# Reading the interface of a minibinder and a LytTr domain protein

The target is a LytTr DNA-binding domain-containing protein from an unclassified Butyrivibrio, possibly just one domain of it.

Target sequence: MDDRINIRFEYDPEHDKPQVIIRASEKNELVENIIKSIEQYALGNIMSKIVVQDRDKEILIEINDIIRIYTESRKLKVRTMAGVYEVRGALRDLEDRLDKRFFARISRAEIVNIKRISGFDLSITGTIHVSFEDGSETWVARRFVKDLQKRLSFMRRGGEYHE

The starting minibinder, 68 residues long: HNWIRPSPAAFRMLRRRVRSLQAQIREARGAGYPDSSPLVRELQLQLYIAQTALILLEMIDAREKARQ

Backbone model:
Amino acid sequence: MDDRINIRFEYDPEHDKPQVIIRASEKNELVENIIKSIEQYALGNIMSKIVVQDRDKEILIEINDIIRIYTESRKLKVRTMAGVYEVRGALRDLEDRLDKRFFARISRAEIVNIKRISGFDLSITGTIHVSFEDGSETWVARRFVKDLQKRLSFMRRGGEYHE
Amino acid sequence: HNWIRPSPAAFRMLRRRVRSLQAQIREARGAGYPDSSPLVRELQLQLYIAQTALILLEMIDAREKARQ
């Protein structure tokens, strides 16, 4: 073990995902390199492609081509510029495998790709109405605005976790 | 719809809105409204919306500049 750092594990059944806390007197180059290594490992667990249903056949699409993922008539739908496909599974399970820098939950029924947002409107609904590159639109459920703001603030700060 | 897009005016408007909402929350608390009140809850939601809109505007701006 390198004498420059001290690592320990604490069991905490209340954390479904591991939490990493770096205690240091300053955020220097050593600390920044540790954060980068952890982020690179976490990125390696994120899927780059997803199997979807196109009528009677399964096809493979790039995650980065996804615009929106939403529940419709008890089925999960994935919207891309090329079309709308069905995907098996639960929205929560897909959320856990998506890159949280770019995919955000905006309601109980919908995840959006932030990189595909083309504009927004604040004037109509008391929440955020967003438009996408394919011309489709949705709105952020009022209960999810706080969570979305926290996600975007985390992303903006270069991936540092803040409460 | 009147879709908001990046511009110096849009950024100034949203930054002012954030500051105004923060001031309104402080004023309501000073007047004795608890954070659980409908007034403060709605102001806090409006603040989260304005802050989120600023970040979205920054993202759209950066993406459009990268395409130029």
């Amino acid at each position: 073990m390198d004498d420059r750092i001290n690592i320990r594990f604490e069991y905490d059944p209340e954390h479904d995902k591991p939490q990493v806390i770096i205690r240091a007197s300053e955020k220097n180059e050593l600390v920044e390199n540790i954060i980068k290594s952890i982020e690179q490992y976490a990125l390696g667990n994120i899927m780059s492609k997803i199997v979807v249903q196109d009528r009677d056949k399964e096809i493979l699409i790039e995650i980065n081509d996804i615009i929106r993922i939403y529940t419709e008539s008890r089925k999960l739908k994935v919207r891309t510029m090329a079309g709308v496909y069905e995907v098996r599974g639960a929205l929560r399970d897909l959320e856990d495998r998506l890159d949280k820098r770019f995919f955000a939950r905006i309601s109980r029924a919908e995840i959006v790709n932030i990189k595909r947002i083309s504009g927004f409107d604040l004037s109509i609904t008391g929440t955020i109405h967003v438009s996408f590159e394919d011309g489709s639109e949705t709105w952020v459920a009022r209960r999810f605005v706080k969570d979305l703001q926290k996600r975007l603030s985390f992303m903006r700060r270069g991936g540092e976790y803040h409460e | 719809h009147n879709w908001i897009r990046p511009s110096p005016a849009a950024f100034r408007m949203l930054r002012r809105r954030v500051r105004s909402l923060q001031a309104q929350i402080r004023e309501a608390r000073g007047a004795g409204y608890p954070d659980s009140s409908p007034l403060v809850r709605e102001l806090q939601l409006q603040l989260y919306i304005a802050q989120t809109a600023l970040i979205l505007l920054e993202m759209i701006d950066a993406r459009e500049k990268a395409r130029q």

The site on the target spans strands carrying F120 and I128, the loop from L122 to T127 between them, and a helical surface running from R142 to R156. All structures and binding outcomes here come from computed models of the complex, not from measurements. Each variant edits the binder and is compared with the template, the best design so far.

## 1. I4T

Binder loop residue I4 rests against target F120, and their backbones share a hydrogen bond. What does threonine do here?

Prediction: Binding is expected to stay about the same, so the template stands. T4 keeps both contacts and adds a hydrogen bond to the target F120 backbone, without evident benefit.

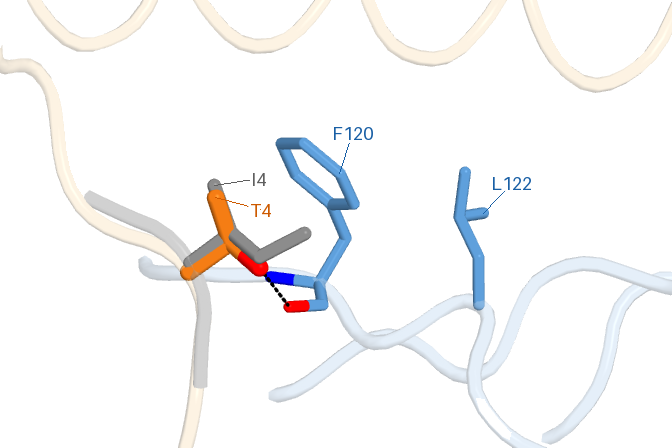
I4T beside target F120 and L122, with the old side chain gray, the new one orange and target residues blue. In every panel, a dashed line is a polar contact in that particular model; the description keeps to bonds found in a majority of the models.

## 2. R67A

R67, in the binder's second helix, forms a salt bridge with target E133. How does alanine compare?

Prediction: This variant is expected to be a stronger binder, and R67A enters the template. A67 makes no lasting target contact, so the contacts do not explain the gain.

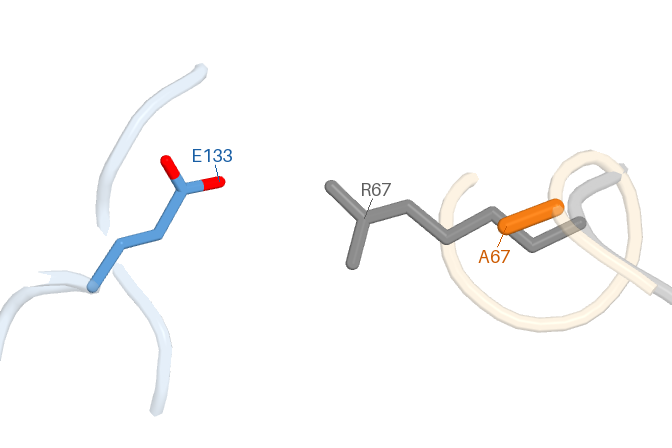
R67A with target E133.

## 3. H1N/I49L

Binder H1 hydrogen-bonds to target D121, H129 and E137, while second-helix I49 lies against target T127, I128 and V145. What follows from asparagine and leucine, respectively?

Prediction: A weaker binder is expected, and neither edit is kept. N1 bonds only to target E137; L49 retains its neighbours and adds target G126. Lost hydrogen bonds or leucine's different branching could be responsible.

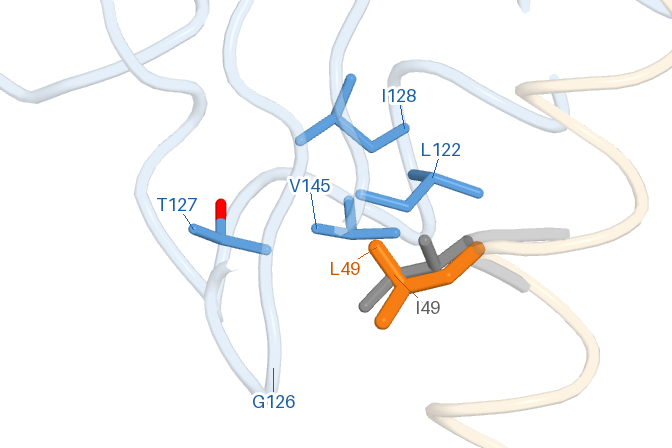
I49L among target G126, T127, I128 and V145.

## 4. H1M/A53G

Binder H1 has those same polar partners, and second-helix A53 sits against target F120 and L122. What if they become methionine and glycine?

Prediction: The pair is expected to make a stronger binder, and both edits carry forward. M1 lies against target D121 and I124, while G53 only grazes alanine's former partners. Binder W3 gains contact with target G119, and binder I49 with target L122. The binder may settle closer, though neither edit can be credited alone.

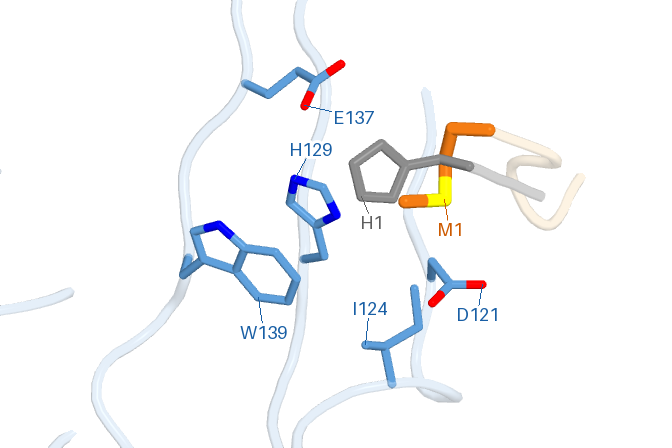
H1M near target D121, I124, H129 and E137.

## 5. E58R

E58, on the binder's second helix, makes a salt bridge with target R156. What does reversing its charge do?

Prediction: The result is expected to be a weaker binder, so E58 stays. R58 puts a positive charge near target R156, probably replacing attraction with repulsion.

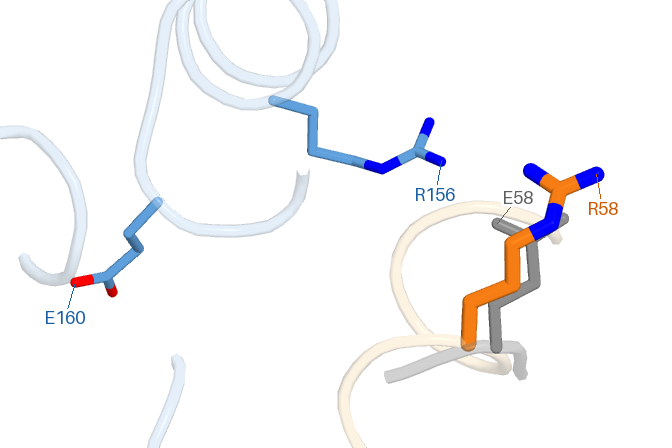
E58R with target R156 and E160.

## 6. G53P/I55Q

Binder G53 skims target F120 and L122, while I55, in the same helix, nestles against target L152, S153 and R156. How do proline and glutamine fare?

Prediction: This variant is expected to be a far weaker binder and is set aside. No reliable bound arrangement emerges, leaving its contacts unknown. Proline may distort the helix, and glutamine may weaken hydrophobic packing.

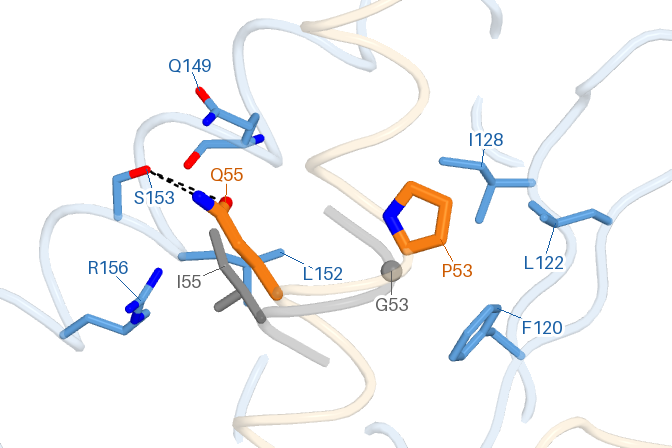
G53P/I55Q with target F120, L122, L152, S153 and R156.

## 7. R5L

Binder loop residue R5 hydrogen-bonds to the backbone of target S118. What happens with leucine?

Prediction: Little change in binding is expected, and the template keeps R5. L5 only brushes target S118 and G119, suggesting that the hydrogen bond contributes little.

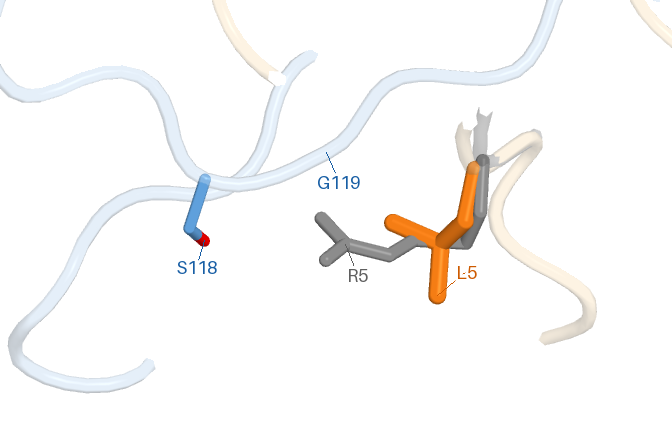
R5L beside target S118 and G119.

## 8. Y48R/I49S

In the binder's second helix, Y48 leans on target K146 and Q149, and I49 on target L122, T127, I128 and V145. What do arginine and serine bring?

Prediction: Together they are expected to give a weaker binder, and both are dropped. R48 touches target V145 and hydrogen-bonds to Q149, but sits against the target's positively charged K146. S49 bonds to the target G126 backbone and touches I128, losing target L122, T127 and V145. Repulsion or reduced packing may outweigh the new bonds, although contacts also shift elsewhere.

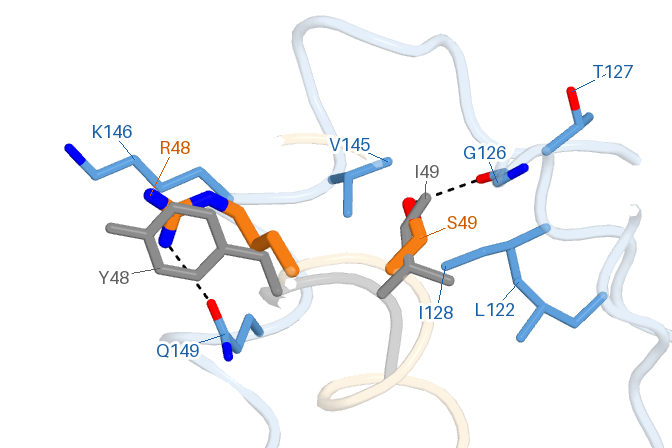
Y48R/I49S with target G126, I128, V145, K146 and Q149.

## 9. I4V

Binder I4 now touches target D121 as well as its backbone partner, F120. Does shortening it to valine matter?

Prediction: The variant is expected to bind about as well, leaving the template unchanged. V4 loses target D121 but keeps the packing and backbone bond with F120. Threonine kept these too, which may explain why both are tolerated.

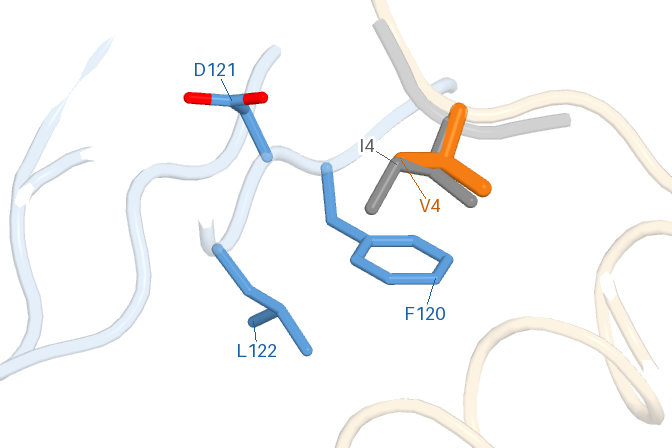
I4V beside target F120, D121 and L122.

## 10. Y48S

Binder Y48 lies along target K146 and Q149. What is the effect of swapping its ring for serine?

Prediction: Comparable binding is expected, and Y48 remains. S48 hydrogen-bonds to target Q149, so either the ring adds little or the new bond offsets its loss.

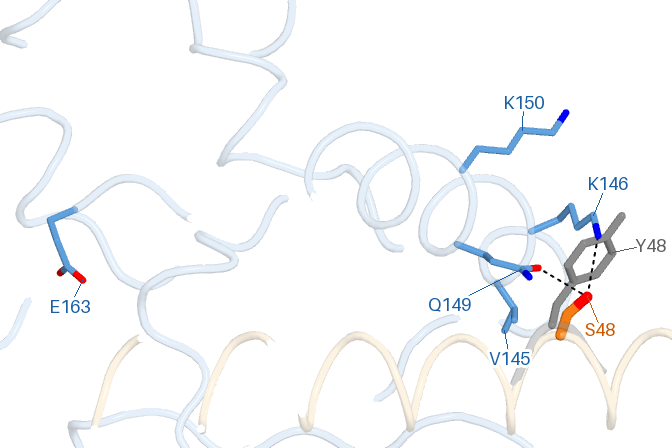
Y48S near target K146 and Q149.

## 11. Q46N

Q46, in the binder's second helix, has only glancing contact with target G126 and R142. How does the shorter asparagine do?

Prediction: Expected binding is essentially unchanged, as is the template. N46 has no persistent target contact, and there was probably little to lose.

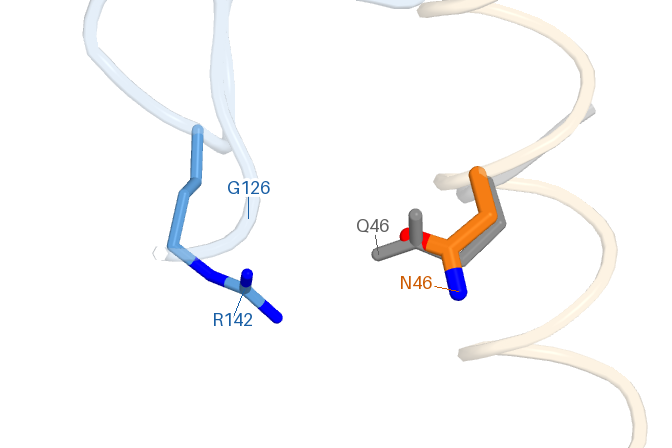
Q46N with target G126 and R142.

## 12. M59F

M59, further along that binder helix, touches target I114. What does an aromatic ring change?

Prediction: This is expected to be a similar binder, so M59 stays. F59 reaches target I114, L152, M155 and Y161, but the broader contact brings no clear advantage.

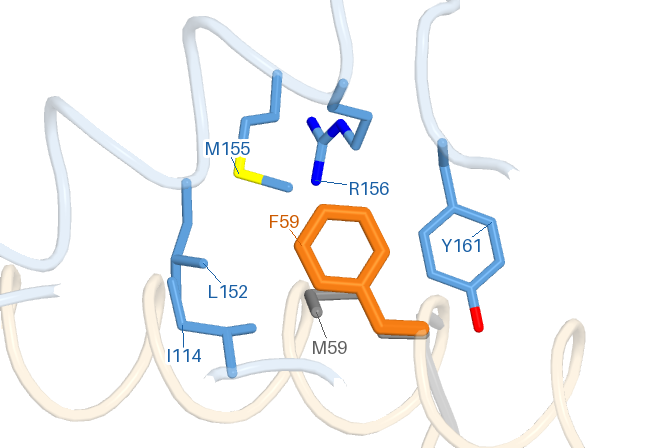
M59F among target I114, L152, M155 and Y161.

## 13. R5K

Binder R5 donates a hydrogen bond to the target S118 backbone. How does lysine, also positive, compare?

Prediction: The two are expected to bind about equally, and the edit is not adopted. K5 scarcely reaches target S118. As with leucine, the bond appears dispensable.

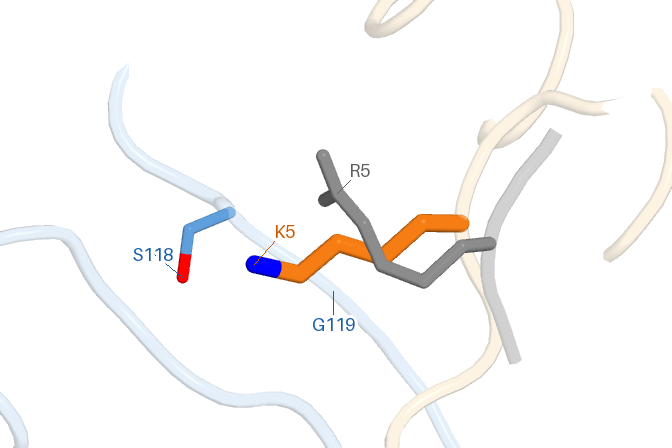
R5K beside target S118 and G119.

## 14. R15K

R15, in the binder's first helix, has no stable target contact. What does lysine do there?

Prediction: No real shift in binding is expected, and the template holds. K15 also lacks a steady partner, consistent with a position outside the interface.

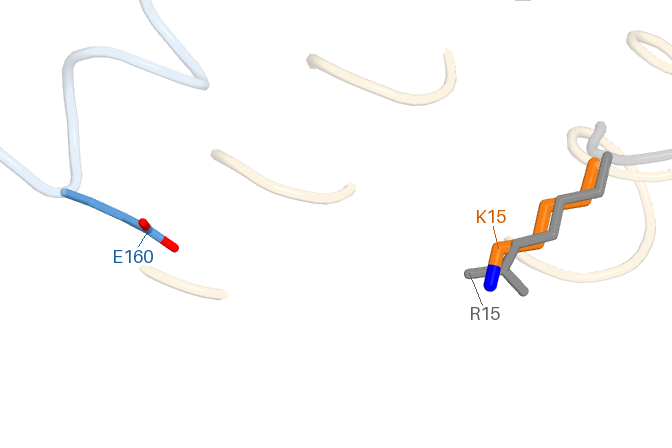
R15K with target E160.

## 15. W3D/I60F

Binder loop residue W3 spreads across target G119 to D121, H129 to S131, and E137. Second-helix I60 touches target F120. What comes of aspartate and phenylalanine?

Prediction: The variant is expected to be a weaker binder and is not kept. D3 merely touches target G119 and hydrogen-bonds to S131, while F60 covers target I117 to F120. Losing tryptophan's broad face is a plausible cause, but neither edit is tested alone.

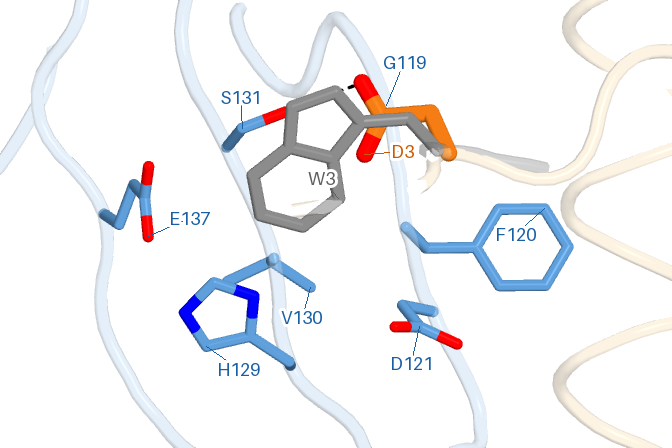
W3D with target G119, F120, D121, H129, S131 and E137.

## 16. I49R

Binder I49 sits among target L122, T127, I128 and V145. What happens when arginine takes its place?

Prediction: A stronger binder is expected, and I49R joins the template. R49 hydrogen-bonds to the backbones of target L122, I124 and T127 while resting against L122, T125 and I128. Binder R63 also gains a salt bridge with target E133. Arginine's long stem probably preserves packing while its tip reaches the loop's carbonyl oxygens.

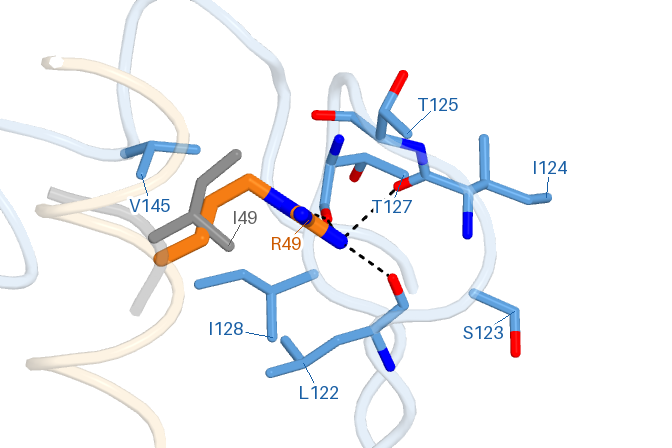
I49R among target L122, I124, T125, T127 and I128.

## What this target wants from a binder

The best design overall carries H1M/I49R/A53G/R67A and is expected to be a far stronger binder than the start.

Final sequence: MNWIRPSPAAFRMLRRRVRSLQAQIREARGAGYPDSSPLVRELQLQLYRAQTGLILLEMIDAREKAAQ

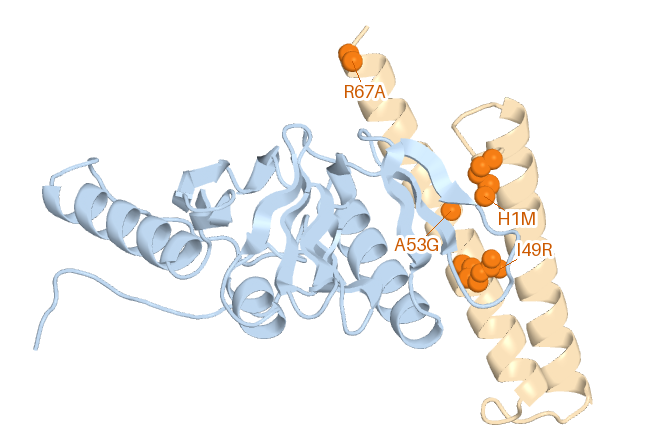
The final complex, with the target pale blue, the binder pale orange and side chains that differ from the start as orange spheres.

The predictions favor hydrophobic cover over the target's strands and adjoining helix. Binder W3 supplies a broad aromatic face, I4 pairs its backbone with target F120, and binder L56 and L57 lie against that same residue. Binder T52 and I55 extend the packing to target I128, L148 and L152.

Among polar contacts, they favor arginine at binder position 49, bonding to the target's loop backbone, and an acidic side chain at 58, facing target R156. Alanine is preferred to arginine at binder position 67, while methionine at 1 and glycine at 53 are supported only as a pair. Binder positions 4, 5, 15, 46, 48 and 59 tolerate the single edits tried.

The predictions argue against a positive charge at binder position 58. Paired edits also caution, less conclusively, against aspartate at 3, asparagine at 1 with leucine at 49, and arginine at 48 with serine at 49. The largest predicted loss comes from proline at 53 combined with glutamine at 55.